Interviewer: What surface does this antibody Fv cover on its target, ribosomal protein S1 from Enterobacterales? Here are the sequences.

Target: MSGSGSFSSNSTSKFYACERLKFYTHIRSPNPLLAKKIKIGDILMVDLIEDSICAIFGGDIVGGITSEHYQNLFKCITGGTIYQASVCELNHGQIKVFVYSV

Starting design: VH: QVQLVQSGAEVKKPGASVKVSCKASGYTFTKQYIHWVRQAPGQGLEWMGYIHFKPGQTKYAQNFQDRVTMTRDTSISTAYMELSRLRSDDTAVYYCARPPEEPYDPFLMAYWGQGTTVTVSS VL: DIVMSQSPSSLSASVGDRVTITCKSSQSLYDSFLNKNLLAWYQQKPGKSPKLLIYWASKLLSGVPDRFSGSGSGTDFTLTISSLQPEDFATYYCQQYYQGRTFGQGTKLEIK

Modelled complex:
């Protein structure tokens, strides 16, 4: 895996459909204390902190979202679309989520 | 400019409930968190929880988890905090607060309402 | 829960003095993704709502006088007022927002 997020280059054709933007990703730099409390099926909020897209559990920052969909997600959040992330997998502090609009 | 205007003072008996309102105004449509903080006479600040206007998600501080309910009416930009089973040690000033716009951080409290005094006495 | 301890509980100082208030947390407030310490400082004057001064431990909110500064990392944090003014009479609170929200007990600053 040499590149990062190159497969999302077709983002302009789907930008106007923020409600249809959904994808799996792993939480970047997860907070180790929260990683122990998070369970499969938990719902995280997705929001901007300064210029970073963060996953938020119960009001606490869990970590970041950095995927090939980052630019579209950023634009959609700034445009007012609200996103959540459902916890799908937990592996030794790694947290996989499904991001979707609400 | 952002303003938070709270409902007026309340006097309650032990065992009753109180519902405090907080009306938000301003140009920012993307900042939708409202926090609630209380301060007993002569004491420090105590965070009670927040509500996100959309989708209505809440988080309550552990000490209030079983007695507090936070709601909102997005059509009038108003948040509500209801505290039930009041005790005399719930006597306090109750504040609503919202995050700063620049830089945005949903967990900071930059804009504060004027406070609502709730007195619980027998 | 993360416990926040402030020191001192109160102090008196003269206009022009340098004042230092400390805040300790029971756990680190450092977030590795943001590379920030999630600590804020508030000022509260008698009868008034609190006012946010500093966030991320050291970043001054726009409009706050530059005589205020914040420093520290991990568990140990400091608020400094470099040249005390009469309008700085207030109670100061630190607040962690790393996990939950807790305020320190406050430091009452009295101006002589």
């Amino acid at each position: 895996m040499s590149g990062s997020g190159s497969f999302s280059s077709n983002s302009t054709s789907k930008f106007y459909a923020c409600e249809r933007l959904k994808f799996y990703t792993h939480i970047r730099s997860p907070n180790p204390l929260l990683a122990k409390k998070i369970k499969i099926g938990d719902i995280l909020m997705v929001d901007l902190i300064e210029d970073s897209i963060c996953a938020i559990f119960g009001g606490d920052i869990v970590g970041g979202i950095t995927s090939e969909h980052y630019q579209n997600l950023f634009k959609c959040i700034t445009g007012g679309t609200i996103y959540q992330a459902s916890v799908c997998e937990l592996n030794h502090g790694q947290i996989k989520v499904f991001v979707y609009s609400v | 400019q952002v303003q938070l205007v709270q409902s007026g003072a309340e006097v309650k008996k032990p065992g009753a409930s109180v519902k405090v309102s907080c009306k938000a105004s301003g140009y920012t449509f993307t900042k939708q968190y409202i926090h609630w903080v209380r301060q007993a006479p002569g004491q420090g600040l105590e965070w009670m929880g927040y509500i996100h206007f959309k989708p209505g998600q809440t988080k309550y501080a552990q000490n209030f988890q079983d007695r507090v309910t936070m709601t909102r009416d997005t059509s009038i930009s108003t948040a509500y905090m209801e505290l039930s089973r009041l005790r005399s040690d719930d006597t306090a000033v109750y504040y609503c607060a919202r995050p700063p716009e620049e830089p945005y951080d949903p967990f900071l409290m930059a804009y504060w309402g004027q406070g609502t005094t709730v007195t619980v006495s027998s | 829960d993360i416990v926040m301890s402030q020191s001192p509980s109160s102090l008196s100082a003269s206009v022009g003095d340098r004042v230092t208030i400390t805040c300790k947390s029971s756990q680190s407030l450092y977030d590795s993704f943001l590379n920030k310490n999630l600590l804020a400082w508030y000022q509260q004057k008698p009868g008034k709502s609190p006012k946010l001064l500093i966030y991320w431990a050291s970043k001054l909110l726009s409009g706050v006088p530059d005589r205020f500064s914040g420093s520290g990392s991990g568990t140990d944090f400091t608020l400094t007022i470099s040249s005390l003014q009469p309008e700085d009479f207030a109670t100061y609170y630190c607040q962690q927002y790393y996990q939950g929200r807790t305020f320190g007990q406050g430091t009452k600053l009295e101006i002589k």

Designer: It covers a hydrophobic patch of strand residues, including Ile49, Ile56 and Ile61, along with glycine-rich stretches and the acidic Asp47, Glu50 and Asp60. All structures and outcomes here are predictions, so experiments could show something different. Numbering is sequential along each chain; H: and L: mark the binder's heavy and light chains, and target residues have no prefix.

Interviewer: For the first step, would ordering L:F33S give me a better binder?

Designer: No, a far worse one is predicted. L:Phe33 lies against Arg28, Ser29, Ser52, Cys54, Gly63 and Gly64. Glycines leave backbone exposed for a flat ring to cover, which little serine probably cannot do. The variant has no reliable placement on the target.

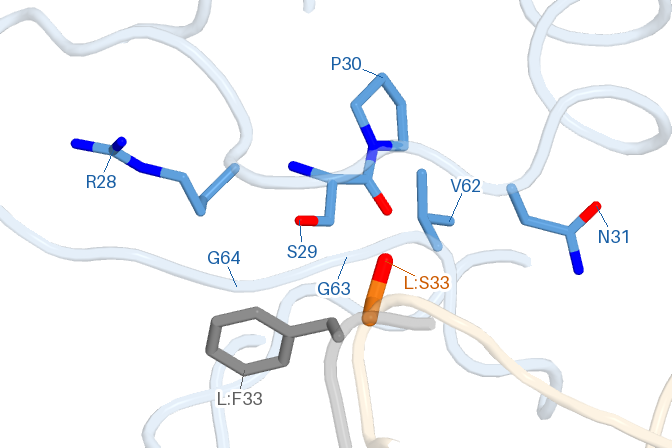
L:F33S overlaid on the earlier pose near Arg28, Ser29, Gly63 and Gly64, with the old side chain gray, the new one orange and target residues blue. Throughout, dashed lines are the polar contacts of just the one model drawn; the text follows the consensus of the predictions, so the two can differ.

Interviewer: Is the binder improved by L:L34I, L:Q99S and L:R101G?

Designer: It appears not; predicted binding worsens sharply. Beforehand, L:Leu34 touches Ile49 and Ile61, L:Gln99 skims the target, and L:Arg101 forms a salt bridge with Asp60 and a hydrogen bond to the Gly59 backbone. Losing arginine is a plausible cause, but the mutations come together and the new pose is uncertain.

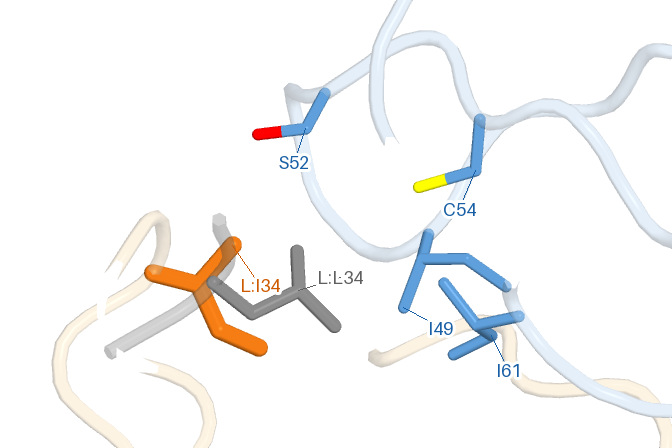
L:L34I overlaid on the earlier pose near Ile49 and Ile61.

Interviewer: Does L:L34N strengthen binding?

Designer: No, predicted binding gets much weaker, and no convincing pose emerges. Asparagine is about leucine's size, but its polar amide probably makes a poor partner for Ile49 and Ile61.

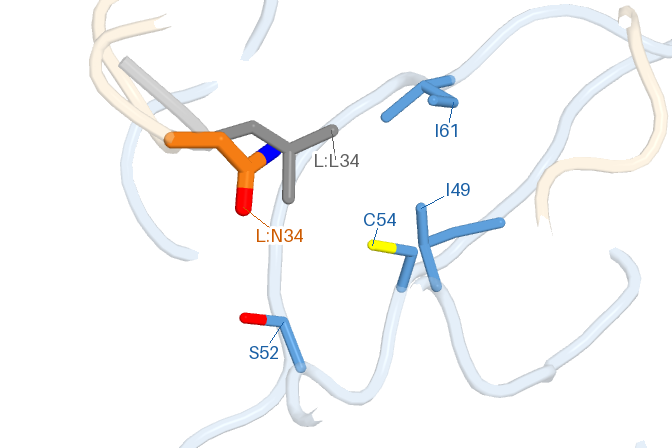
L:L34N overlaid on the earlier pose near Ile49 and Ile61.

Interviewer: Would H:Y50F, L:S32T and L:L34F give me a better binder?

Designer: No, an equivalent one is predicted. H:Phe50 stays against Gly58 and Gly59 but loses tyrosine's hydrogen bond to the Gly59 backbone. L:Phe34 keeps both isoleucines and adds Ser52 and Cys54, while L:Thr32, like serine, only grazes Ser29. Gains and losses may cancel, and the starting design stays.

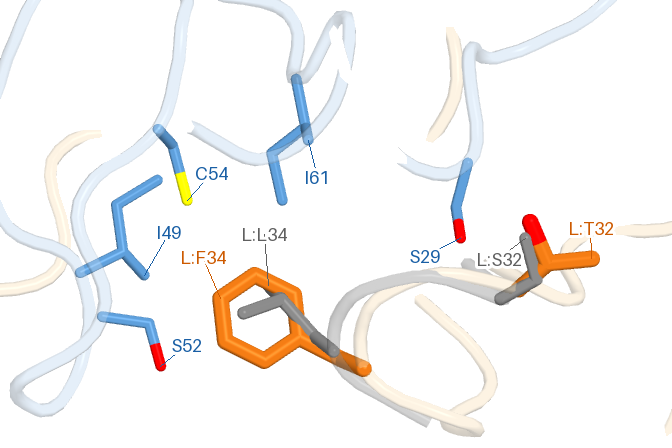
L:L34F and L:S32T with Ser29, Ile49, Ser52, Cys54 and Ile61.

Interviewer: Is the binder improved by H:D105H?

Designer: It appears so, by a large predicted margin. Aspartate hardly reaches Ile49, whereas histidine rests on it. Glu50 also gains a contact with H:Pro103 and a hydrogen bond from L:Trp56. Removing a negative charge near Glu50 probably helps the loop settle. This becomes the best design so far.

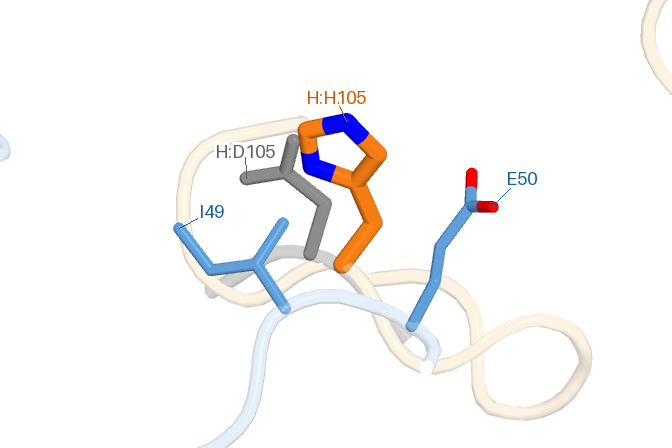
H:D105H with Ile49 and Glu50.

Interviewer: Does adding H:F107H, L:S32R and L:L38N strengthen binding?

Designer: No, modelled binding gets weaker. H:His107 hydrogen-bonds to the Gly59 backbone but gives up phenylalanine's contacts with Ile49 and Ile56. L:Arg32 now meets Ser29 and bonds to the Pro30 backbone, while L:Asn38 remains marginal at Ile61. The new polar bonds may not repay the lost hydrophobic contact.

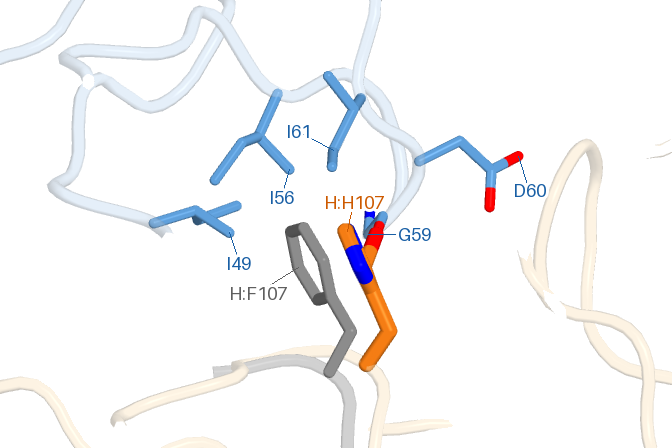
H:F107H with Ile49, Ile56, Gly59, Asp60 and Ile61.

Interviewer: Would ordering L:Q99R give me a better binder?

Designer: No, the prediction is an equivalent one. Glutamine touches the target's helical Leu33 and Leu34. Arginine keeps only Leu34 and brings its positive charge close to Lys37, with no evident net cost.

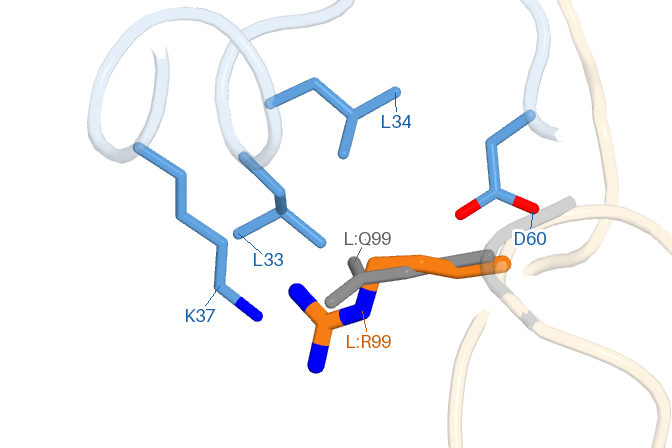
L:Q99R with the target's Leu33, Leu34, Lys37 and Asp60.

Interviewer: Is the binder improved by L:F33R, L:Q99Y and L:G100N?

Designer: It appears not; computed binding worsens greatly. L:Arg33 loses the ring's contacts with Arg28, Cys54 and Thr66. L:Tyr99 trades the target's Leu33 for Lys37, and L:Asn100 preserves the backbone hydrogen bond to Asp60. The missing ring is a likely contributor, though this step cannot isolate it.

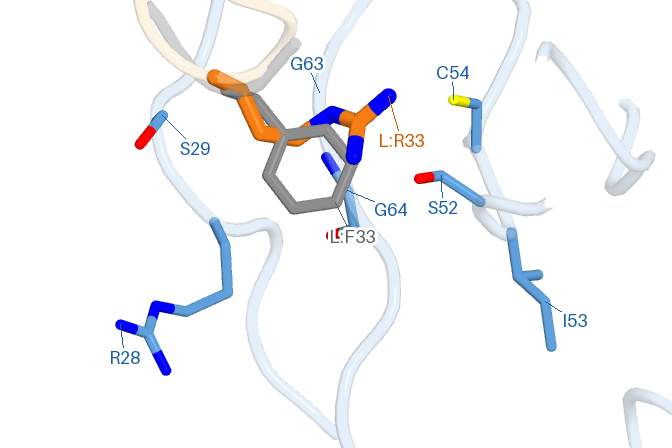
L:F33R with Arg28, Ser29, Cys54, Gly63 and Gly64.

Interviewer: Do H:F107M, L:D31L and L:Y55I strengthen binding?

Designer: No, predicted binding stays about the same. H:Met107 keeps Gly59 but lets go of the isoleucines, and L:Ile55 loses a faint contact with Glu50. Meanwhile L:Leu31 settles against Ile61, H:Pro106 reaches Ile56, and L:Lys36 forms a salt bridge with Glu50, which may compensate.

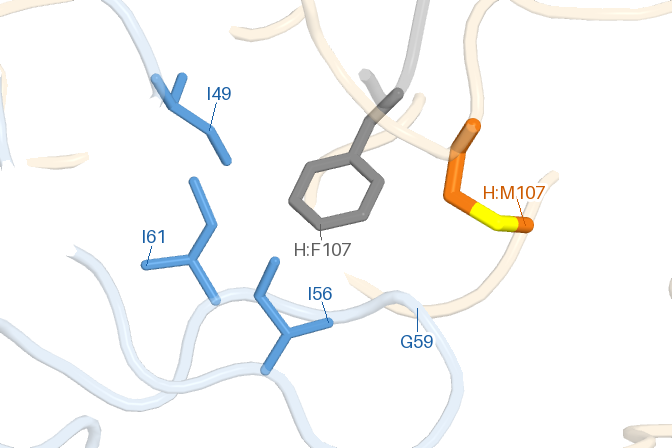
H:F107M with Ile49, Ile56, Gly59 and Ile61.

Interviewer: Would L:F33Q, L:Y55H and L:W56H give me a better binder?

Designer: No, a worse one is expected. L:Gln33 touches Ile61 and hydrogen-bonds to the Gly64 backbone, but leaves Arg28, Ser29, Cys54 and Thr66. L:His56 retains tryptophan's hydrogen bond to Glu50 without its packing against Ile49 and Glu50, and L:His55 stays peripheral. Reduced aromatic coverage may explain the decline.

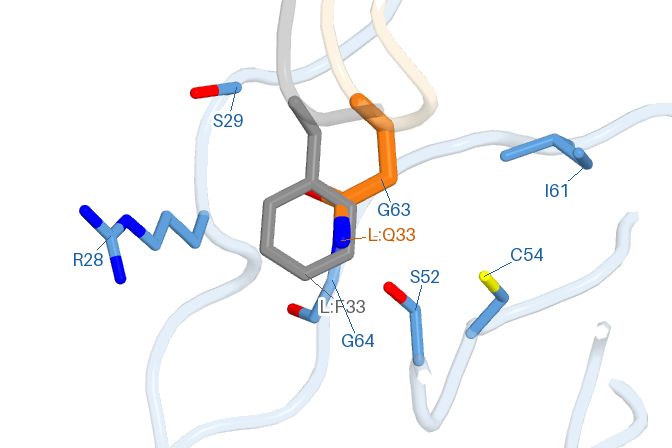
L:F33Q with Arg28, Ser29, Cys54, Ile61 and Gly64.

Interviewer: Is the binder improved by H:F107L?

Designer: It appears so; predicted binding is stronger. Leucine touches Ile49, Ile56, Gly59 and Ile61, just as phenylalanine does, so those contacts don't explain the gain. Its branched shape may simply fit better. It joins H:D105H in the best design so far.

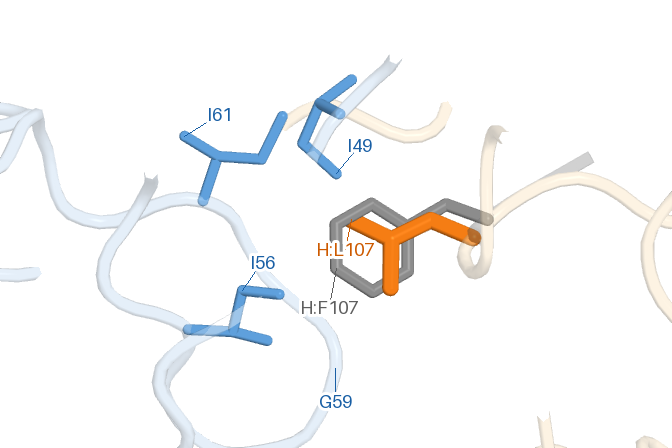
H:F107L with Ile49, Ile56, Gly59 and Ile61.

Interviewer: Do H:K31R, H:P55V and L:Q99L strengthen binding?

Designer: Yes, they strengthen predicted binding. Where H:Lys31 has no stable contact, arginine forms a salt bridge with Asp47, bonds to the Ile77 backbone and lies against Ile77 and Ile82. L:Leu99 extends glutamine's contact with the target's Leu33 to Leu34 and Lys37, plausibly suiting that partly nonpolar helix. H:Val55 loosens proline's contact with Met45. No mutation earns the credit alone, and all are carried forward.

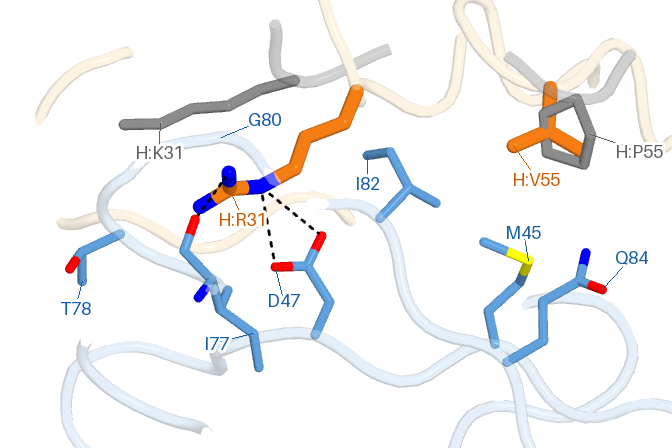
H:K31R and H:P55V with Met45, Asp47, Ile77 and Ile82.

Interviewer: Would ordering H:K54L give me a better binder?

Designer: No, an equivalent one is predicted, so lysine stays. Both side chains lean on Ile82, suggesting that this contact needs only a stretch of hydrocarbon.

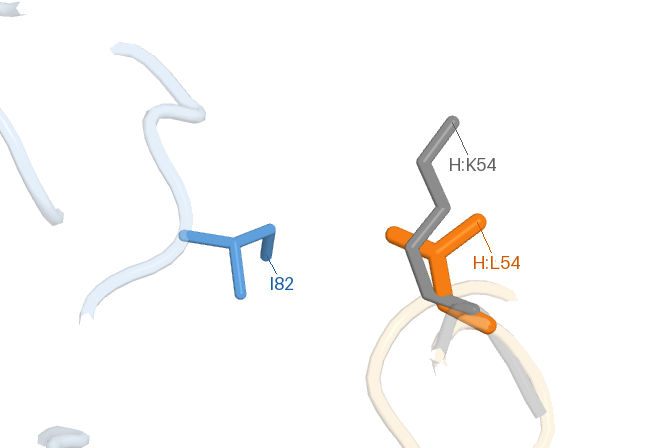
H:K54L with Ile82.

Interviewer: Is the binder improved by L:Y98A?

Designer: It appears not; predicted binding hardly changes. Tyrosine hydrogen-bonds to Asn31 and rests on it and the target's Leu33, while alanine only brushes the surface. The contacts don't explain why that loss costs so little. Tyrosine is kept.

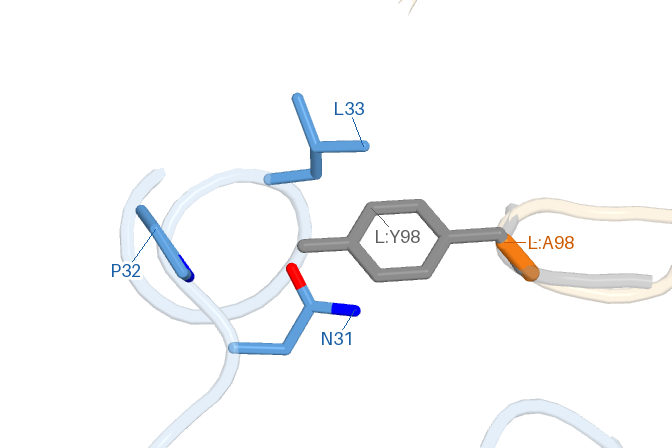
L:Y98A with the target's Asn31, Pro32 and Leu33.

Interviewer: Does the reversal H:R31K strengthen binding?

Designer: No, computed binding stays about the same. Lysine now also pairs with Asp47, bonds to the Ile77 backbone and touches Ile82. Arginine is kept, but the earlier gain probably owes more to L:Q99L, H:P55V or both.

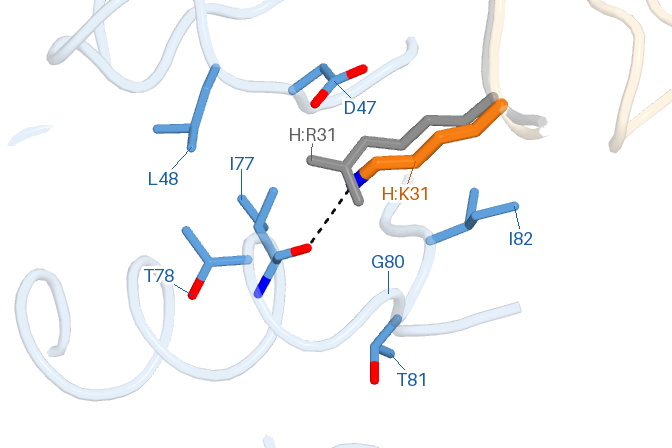
H:R31K with Asp47, Ile77 and Ile82.

Interviewer: Would L:F33L give me a better binder?

Designer: No, a worse one is predicted. Leucine holds Ser29, Gly63 and Gly64 but misses Arg28, Ser52, Cys54 and Thr66, and H:Arg31 loses its salt bridge. Hydrophobicity alone seems unable to replace the ring's breadth.

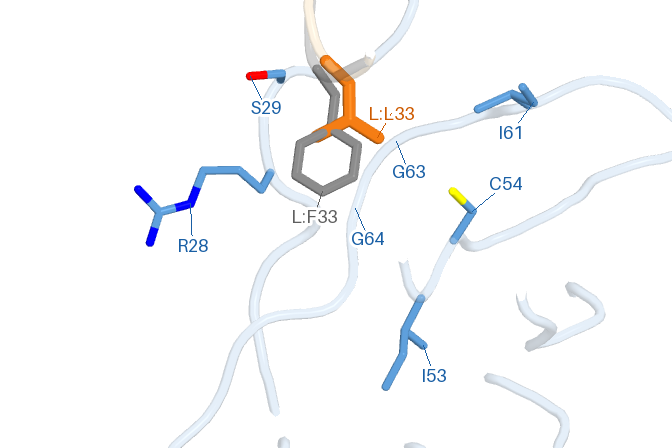
L:F33L with Arg28, Ser29, Cys54, Gly63 and Gly64.

Interviewer: Is the binder improved by H:Y104R, L:S32D and L:L34M?

Designer: It appears not; modelled binding is essentially unchanged. H:Arg104 replaces tyrosine's hydrogen bond to Asp47 with a salt bridge, keeping the Leu48 contact and the backbone bond with Glu50. However, H:Arg31 loses its own bridge to Asp47, so this may be a mere exchange. L:Met34 shifts from Ile61 to Ile49 and Ser52, and L:Asp32 still only skims Ser29.

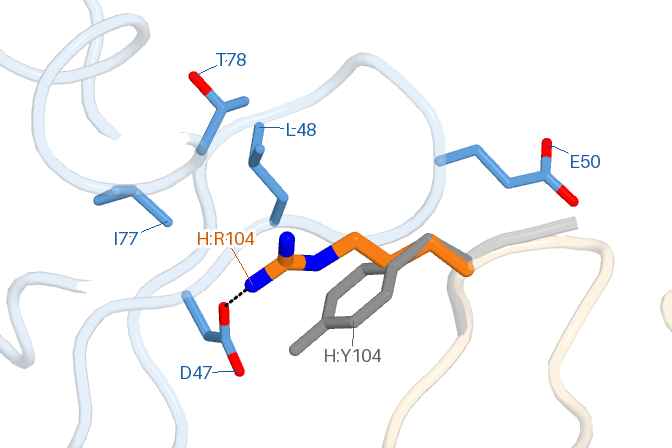
H:Y104R with Asp47, Leu48 and Glu50.

Interviewer: Which design comes out best overall?

Designer: The one carrying H:K31R, H:P55V, H:D105H, H:F107L and L:Q99L. It is predicted to bind far better than the start, with a confidently modelled interface.

Final design: VH: QVQLVQSGAEVKKPGASVKVSCKASGYTFTRQYIHWVRQAPGQGLEWMGYIHFKVGQTKYAQNFQDRVTMTRDTSISTAYMELSRLRSDDTAVYYCARPPEEPYHPLLMAYWGQGTTVTVSS VL: DIVMSQSPSSLSASVGDRVTITCKSSQSLYDSFLNKNLLAWYQQKPGKSPKLLIYWASKLLSGVPDRFSGSGSGTDFTLTISSLQPEDFATYYCQQYYLGRTFGQGTKLEIK

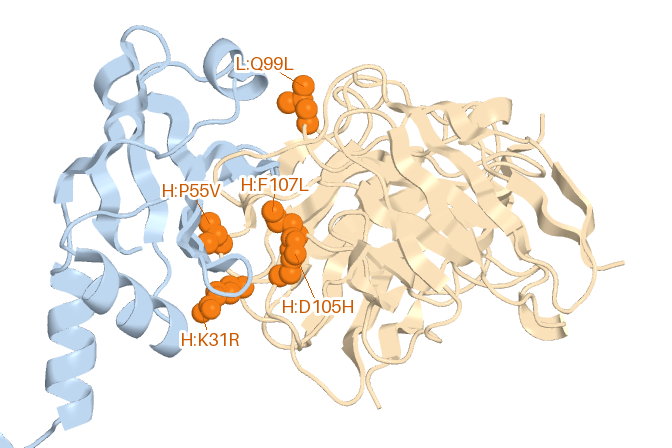
The final complex, with the target pale blue, the binder pale orange and side chains that differ from the start as orange spheres.

Interviewer: So what does this target want from a binder?

Designer: The predictions favor hydrophobic side chains matched to the local shape: the broad ring of L:Phe33 over Gly63 and Gly64, and H:Leu107 among Ile49, Ile56 and Ile61. They also favor a nonpolar residue at L:34, where phenylalanine and methionine are tolerated alongside other mutations, although the isoleucine combination fares badly. Beside Ile49 and Glu50, they strongly prefer histidine to aspartate at H:105.

Around that core, the favored design sets arginine or lysine at H:31 against Asp47, L:Arg101 against Asp60, and L:Leu99 against the helix, though their separate contributions remain uncertain. H:Lys54 and L:Tyr98 tolerate the replacements tried, so a visible contact need not be an essential one.

The predictions argue against replacing the L:Phe33 ring with a smaller or polar side chain, putting asparagine at L:34 and, more tentatively, giving up packing on the isoleucines in exchange for hydrogen bonds.